Interviewer: The binder, a nanobody, covers a largely helical surface and a neighbouring strand on its target, a response regulatory domain-containing protein from Bacteroidota.

The target reads: MVLIDDDSLTNIINKRIIQMVNTTIEVVVFTDIEAAEIFLKTADQSGDYLILLDVNFPFSSGWEFLENYQQFHIQSKVIVLSSSIDTYDRDKARKYSMVVDYITKPLSLEMVKEMLYA

The starting nanobody reads: QVQLVESGGGLAKPGGSLRLSCVATGTLFRYHFMGWYRQAPGKDRELVAEILSPDYIIYADSVKGRFTISRDDAKNAVYLQMSDLKSEDTAVYYCNIRDYDDDDPPLSSIDYWGQGTRVTVSS

Predicted structure:
Amino acid sequence: MVLIDDDSLTNIINKRIIQMVNTTIEVVVFTDIEAAEIFLKTADQSGDYLILLDVNFPFSSGWEFLENYQQFHIQSKVIVLSSSIDTYDRDKARKYSMVVDYITKPLSLEMVKEMLYA
Amino acid sequence: QVQLVESGGGLAKPGGSLRLSCVATGTLFRYHFMGWYRQAPGKDRELVAEILSPDYIIYADSVKGRFTISRDDAKNAVYLQMSDLKSEDTAVYYCNIRDYDDDDPPLSSIDYWGQGTRVTVSS
């Protein structure tokens, strides 16, 4: 799984929750969208990742990642994480074909089990 | 270099109580889990409890409601209050710190382990 969120505490908590569900899952964390893009352009050859994306970054938008995703041959599915229940952001996320879900933070064990095993 | 010093293990009767303590020496990053694992003879090491903050505590199902984890950041210490002890709680208990480097990605971690303290619960 790939976590893209600028908040280190959120990433630590989410990584731990994912690993509690399945300790064999590799969790790669990026606090910077550009670094995540560089990694995924080379590592995502067959869509074997699940990308958890926070769209709220202080100096850029996670929406920029979704725009760049469509221009590149990244194949993995995206789940948008947000602290907001705003229907505007949910509707905006729906326009991107790679986005398969929109989830309000924080993650729960039940949410992660549904992502991995549903 | 981080070292962990455990104490408080020993012999207890069923229904009894013990308090485990672990003190870290050395420098830790801002974010680190502190916790306890246990290993019974012939079994794999398993998580008992871990704490990141008062709002983020994890317990194994087998100890919920009986054990309480806490931490004292001023002392770099983590504690496990064990109550209503059962024979199945017999194990070597290991202190663990998972220390996160929260600088620029990727997020990496280092695990520190204590030497273990034996807890025996016998009827």

How do we follow the changes?

Designer: Numbering is sequential along each chain, with no antibody scheme. Every substitution is in the binder, and each mutant is compared with the template, the best design so far. Structures, and any gain, loss or preservation of binding, are computed rather than measured.

Interviewer: Does Y31S+D102E+P105R reduce affinity for the target?

Designer: Yes, it is predicted to. In the template, CDR1's Y31 lies against target L9 and I12, while CDR3's D102 and P105 meet target S8 and F30. The mutant cannot be placed reliably. Losing nonpolar surface or proline's rigidity may hurt, but the substitutions can't be separated.

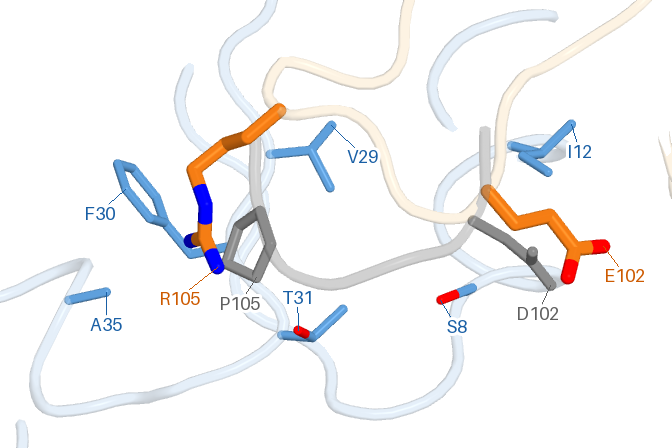
P105R and D102E near target S8, I12 and F30, with old side chains gray, new ones orange and target residues blue. Throughout, dashed lines are the polar contacts of just the one model drawn; some don't hold up in repeat predictions, and the text doesn't count them.

Interviewer: Tell me what F33M+E50D+Y56I does to affinity.

Designer: It lowers predicted affinity. CDR1's F33 covers target I12 and R16. In CDR2, E50 forms a salt bridge with R16, and Y56 rests on target I13 and I17. The mutant removes both rings and shortens the acid, and its binding position is uncertain.

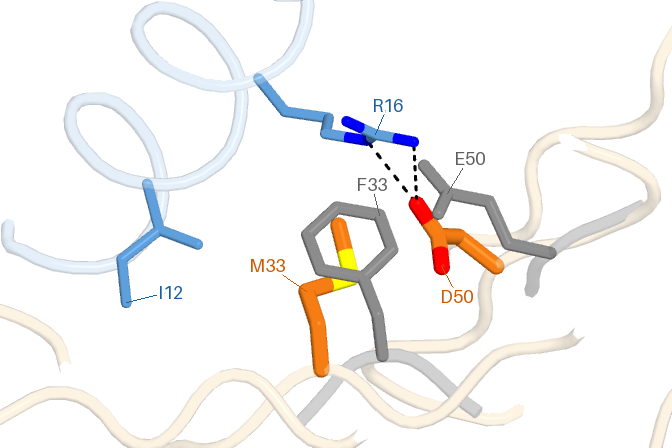
F33M and E50D with target I12 and R16.

Interviewer: Would Y56F be worth keeping for binding?

Designer: Yes, modelled binding improves, so it enters the template. The ring keeps target I13 and I17 and now also meets R16. Dropping the hydroxyl probably suits a patch of isoleucines, whose side chains offer no hydrogen-bond partner.

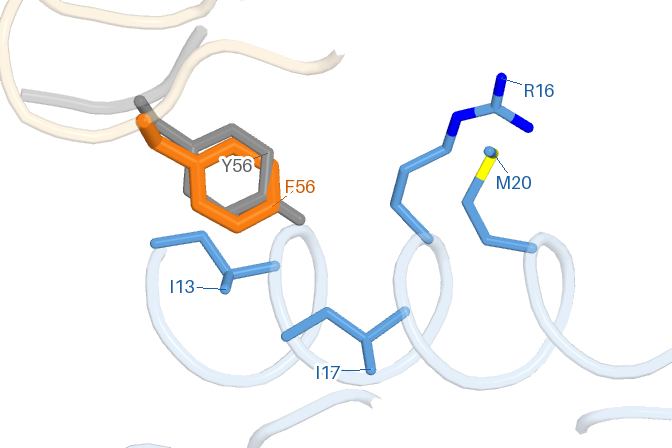
Y56F with target I13, R16, I17 and M20.

Interviewer: True or false: with E50D+Y100F+D102Y, the binder no longer binds as well as the template.

Designer: True, it is predicted to bind far less well. The template uses E50 to pair with target R16, and CDR3's Y100 to cover target I12. No dependable arrangement emerges for the mutant, so I can't say which change matters.

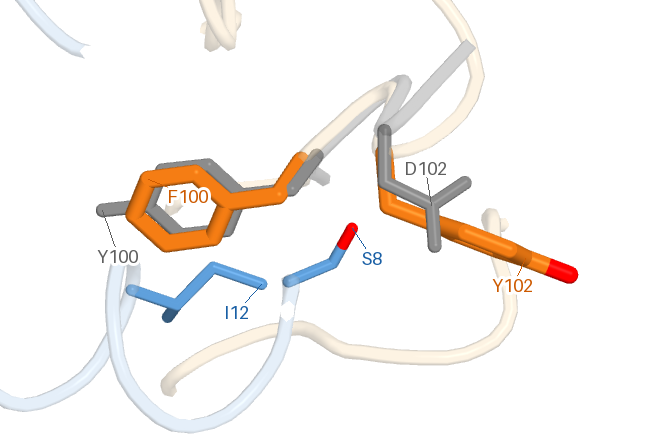
D102Y and Y100F with target S8 and I12.

Interviewer: Does Y31V+E50D+R98Y reduce affinity?

Designer: Yes, computed affinity falls. V31 still touches target L9 and I12, and D50 keeps the R16 salt bridge while adding target M20. In CDR3, Y98 lies against R16, removing a positive charge from beside another. That all looks reasonable, so the contacts don't explain the loss.

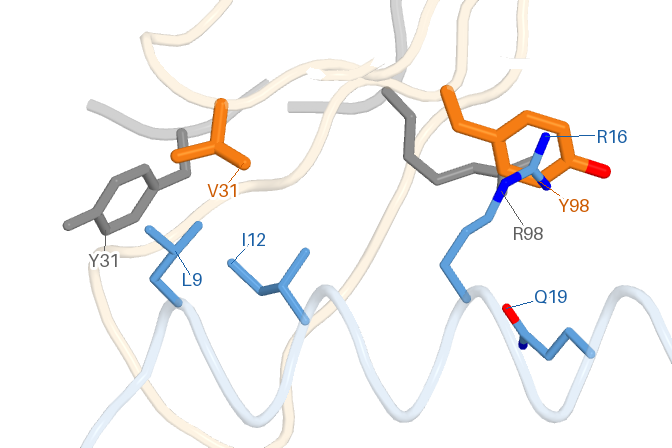
Y31V and R98Y with target L9, I12, R16 and Q19.

Interviewer: What does Y100V alone do to affinity?

Designer: It lowers it sharply in the prediction. Y100 leans on target I12, and with valine there is no trustworthy model of the complex. In this template, the smaller side chain may leave the loop poorly supported.

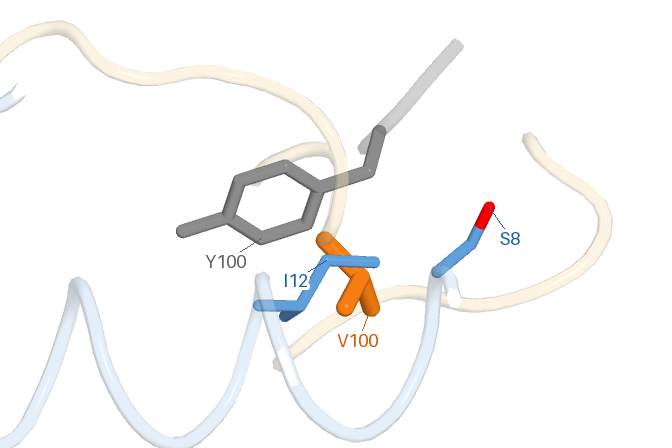
Y100V laid onto the earlier design's pose, with target S8 and I12.

Interviewer: Is Y31V worth adopting by itself?

Designer: No, predicted binding declines. Valine reaches the same target residues, L9 and I12, but presumably covers them less fully than a broad ring. It could also account for some of the loss with Y31V+E50D+R98Y.

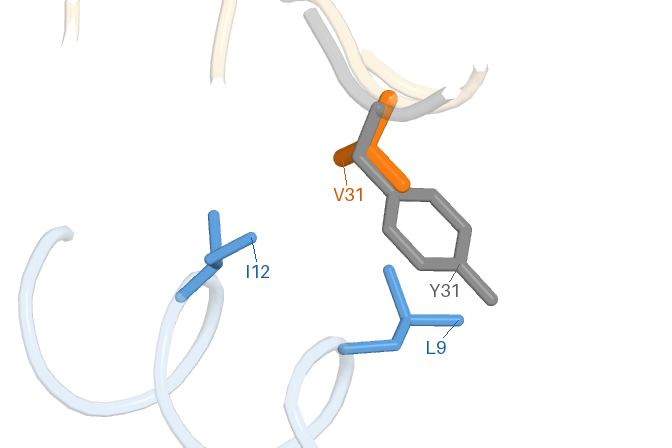
Y31V with target L9 and I12.

Interviewer: True or false: L52F+Y100V+P106N binds less well than the template.

Designer: False; it is expected to bind better, and becomes the template. In CDR2, F52 adds target I12 to the leucine's L9 and I13, and V100 stays against I12. Where CDR3's P106 only grazes target V29, N106 hydrogen-bonds to the strand backbone at V27 and V29, and through its own backbone to target K15. Elsewhere, framework Y37 gains a hydrogen bond to target R16, E50 reaches M20, and CDR2's I58 reaches L109. No substitution can claim sole credit, but the effect of Y100V evidently depends on its neighbours.

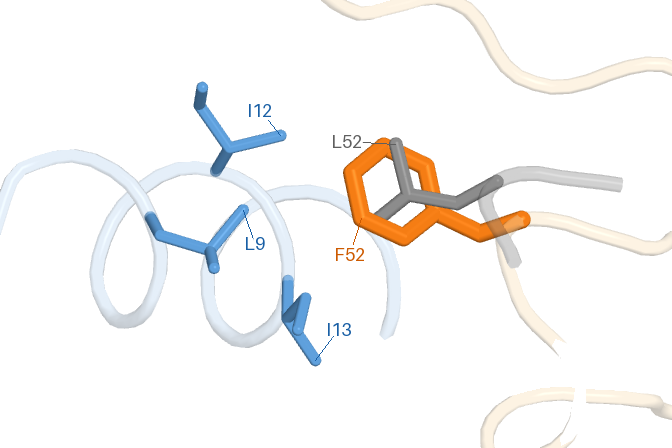
L52F with target L9, I12 and I13.

Interviewer: Does Y31F reduce affinity?

Designer: No, modelled affinity stays about the same, and the template keeps tyrosine. Either ring covers target L9 and I12. Given the valine result, the ring seems to matter more than the hydroxyl.

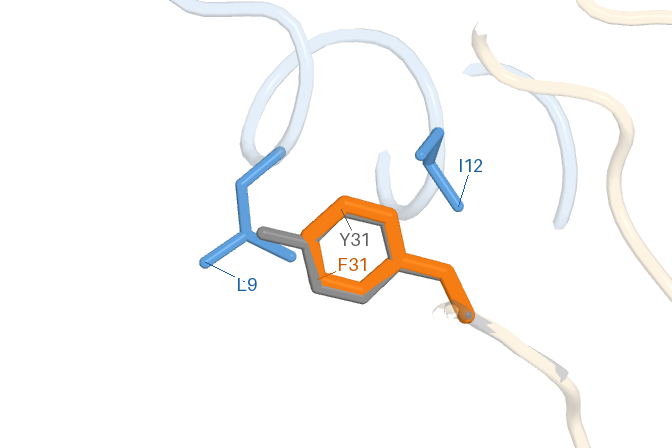
Y31F with target L9 and I12.

Interviewer: Tell me the effect of F52Y+R98K+N106P on affinity.

Designer: A large predicted drop. Y52 loses target I12, while K98 sits against R16 much as arginine does. P106 keeps the backbone bond to target K15, but has no side-chain amide to bond with V27 and V29. I suspect that loss, though it isn't isolated here.

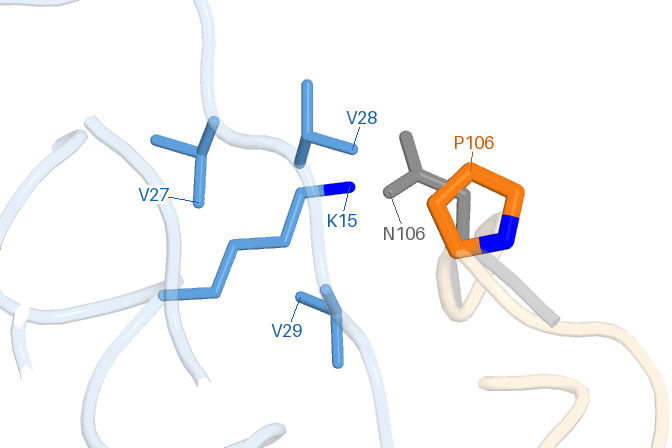
N106P with target K15, V27, V28 and V29.

Interviewer: Would I58P+N106Q+L107R be worth keeping?

Designer: No, computed binding declines steeply, and the mutant's placement is unclear. In the template, I58 meets target M20 and L109, and CDR3's L107 nestles against target N11, I12 and V29. Proline may distort CDR2, glutamine may overshoot the strand, and arginine brings charge to a mostly nonpolar spot.

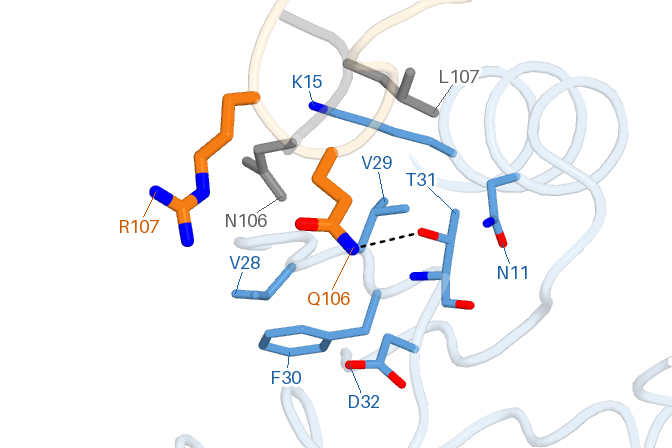
N106Q and L107R near target N11, K15 and V29.

Interviewer: True or false: Y31V+R98Q+N106M weakens binding.

Designer: True, and greatly, according to the prediction. No convincing docked position appears. The mutant gives up the ring over target L9 and I12, changes a neighbour of R16, and installs methionine, which cannot reproduce asparagine's bonds to the strand.

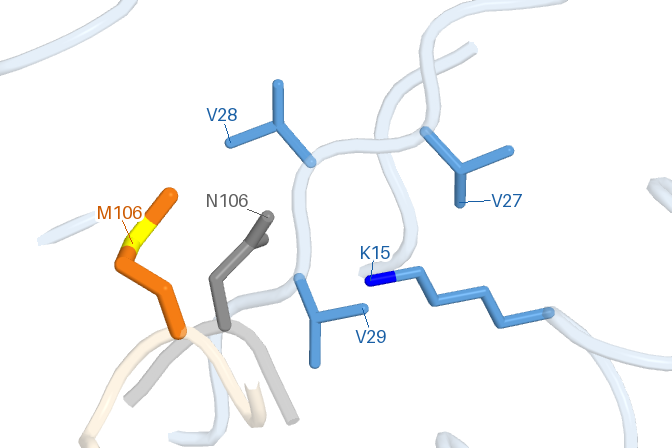
N106M with target K15, V27, V28 and V29.

Interviewer: Does N106T+L107Y+S108Q reduce affinity?

Designer: Yes, in the model it does. Y107 keeps leucine's partners and adds hydrogen bonds to target S8 and K15, while CDR3's Q108, like the serine, only brushes K15. But T106 lacks the bonds to V27 and V29, and F52 leaves I12. The new contacts apparently don't compensate.

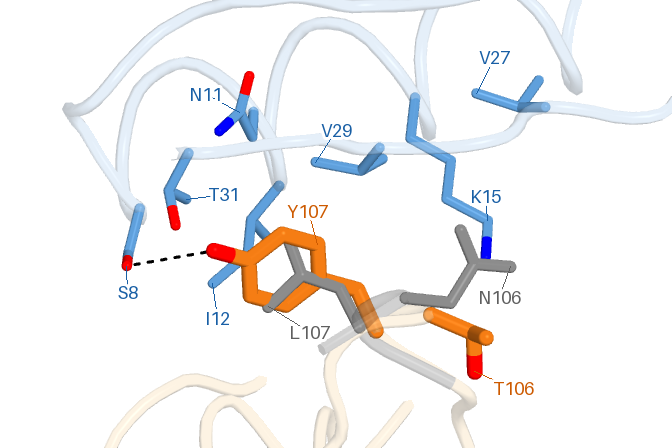
L107Y and N106T with target S8, N11, I12, K15, V27 and V29.

Interviewer: What does E50L+F56R+L107F do to affinity?

Designer: It lowers the predicted affinity. L50 touches target R16 and M20 but cannot form the salt bridge. R56 retains target I13 while losing the ring's contacts with I17 and M20. F107 adds target S8, which plausibly counts for less than the lost charge pair and nonpolar cover.

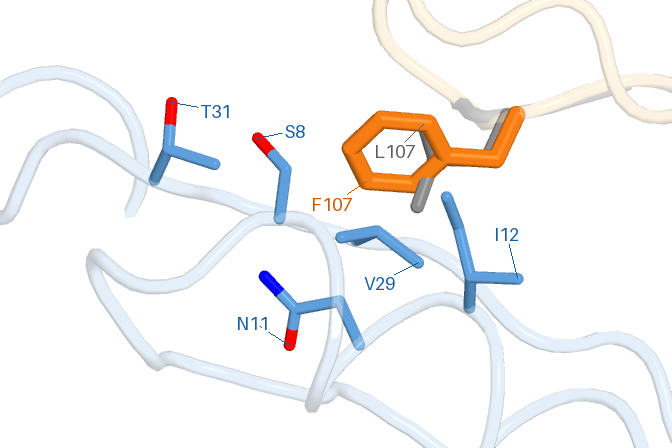
L107F with target S8, N11, I12 and V29.

Interviewer: Is N106I worth adopting?

Designer: No, expected binding falls a long way. The backbone bond to target K15 survives, but the bonds to V27 and V29 vanish, and I58 loses target L109. This lone substitution is the clearest sign that the strand wants a polar partner. Its residues are valines, but what N106 engages is their backbone.

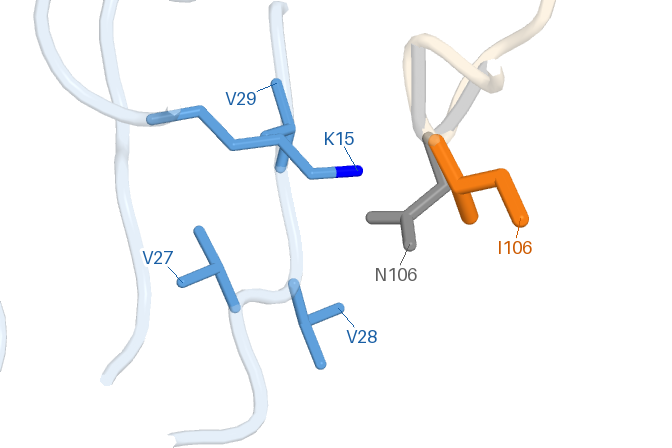
N106I with target K15, V27, V28 and V29.

Interviewer: True or false: E50Y+V100F+S108Y binds less well than the template.

Designer: True, far less well by prediction. Y50 replaces the salt bridge to target R16 with a hydrogen bond, F100 spreads from I12 onto K15 and R16, and Y108 finds no lasting partner. R98 gains a bond to target Q19. Added contacts need not help, and leaving R16 without its acid may be costly.

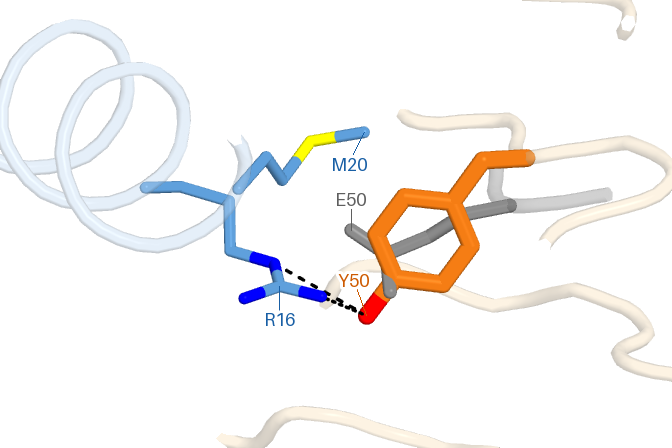
E50Y with target R16 and M20.

Interviewer: Does R98K+D102E+S108D reduce affinity?

Designer: No, it raises predicted affinity, and all three substitutions join the template. D108 forms a salt bridge with target K15, which serine hardly reaches. K98 remains a like charge against target R16, and E102 only skims S8 and I12. The new charge pair is the likeliest cause, though it isn't tested alone. F52 loses I12 here too, so that contact seems dispensable.

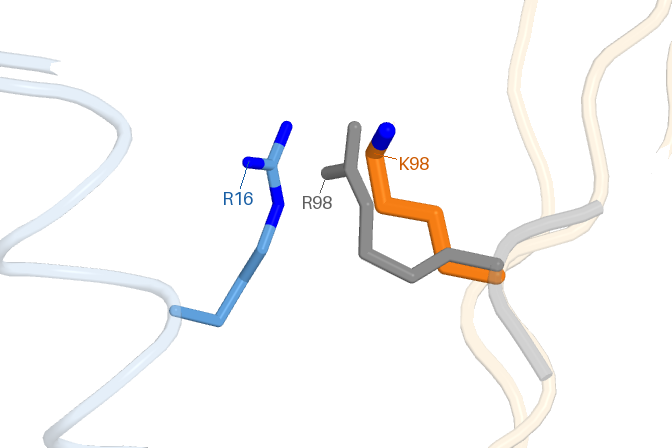
R98K with target R16.

Interviewer: Tell me what F33E+E102Q+D108Y does to affinity.

Designer: It lowers computed affinity greatly, leaving no credible model of the complex. Glutamate replaces the ring over target I12 and R16, and tyrosine removes the acid paired with K15. Either could hurt, whereas E102 has little contact to lose.

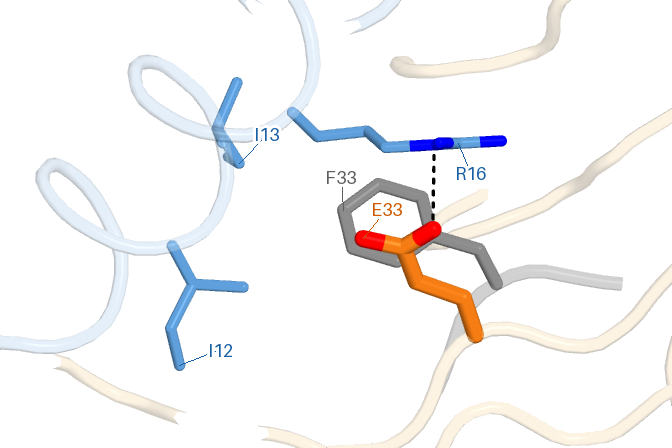
F33E with target I12, I13 and R16.

Interviewer: Which design comes out best overall?

Designer: The one carrying L52F+Y56F+R98K+Y100V+D102E+P106N+S108D. It is predicted to bind far better than the start, with moderate confidence in its modelled interface.

Its sequence is: QVQLVESGGGLAKPGGSLRLSCVATGTLFRYHFMGWYRQAPGKDRELVAEIFSPDFIIYADSVKGRFTISRDDAKNAVYLQMSDLKSEDTAVYYCNIKDVDEDDPNLDSIDYWGQGTRVTVSS

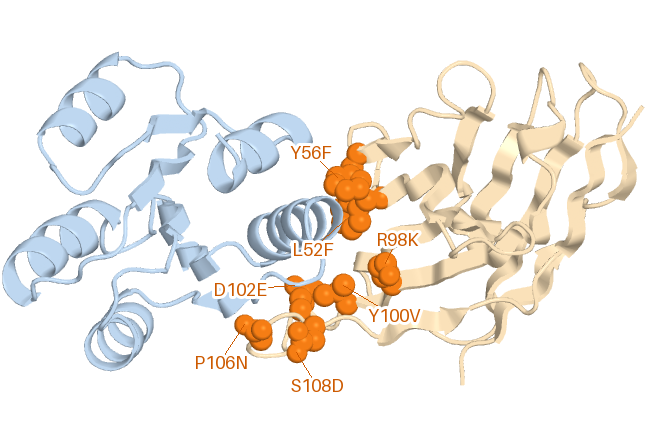
The whole final complex, with the target pale blue, the binder pale orange and side chains that differ from the start as orange spheres.

Interviewer: What does this target want from a binder?

Designer: The predictions favor nonpolar cover over target L9, I12, I13, I17 and M20. That comes from binder rings at 31, 33, 52 and 56, supported by I58, V100 and L107. Tyrosine or phenylalanine serves at 31, and phenylalanine is preferred at 56.

They also favor well-placed polar partners: binder E50 and Y37 for target R16, D108 for K15, and especially N106 for the strand backbone at V27 and V29. They disfavor shrinking the ring at 31 and replacing N106, and mutants that remove those acids or put charge on the nonpolar patch also fare worse. Position 100 needs judging in context, since valine is disfavored alone yet belongs to the best design.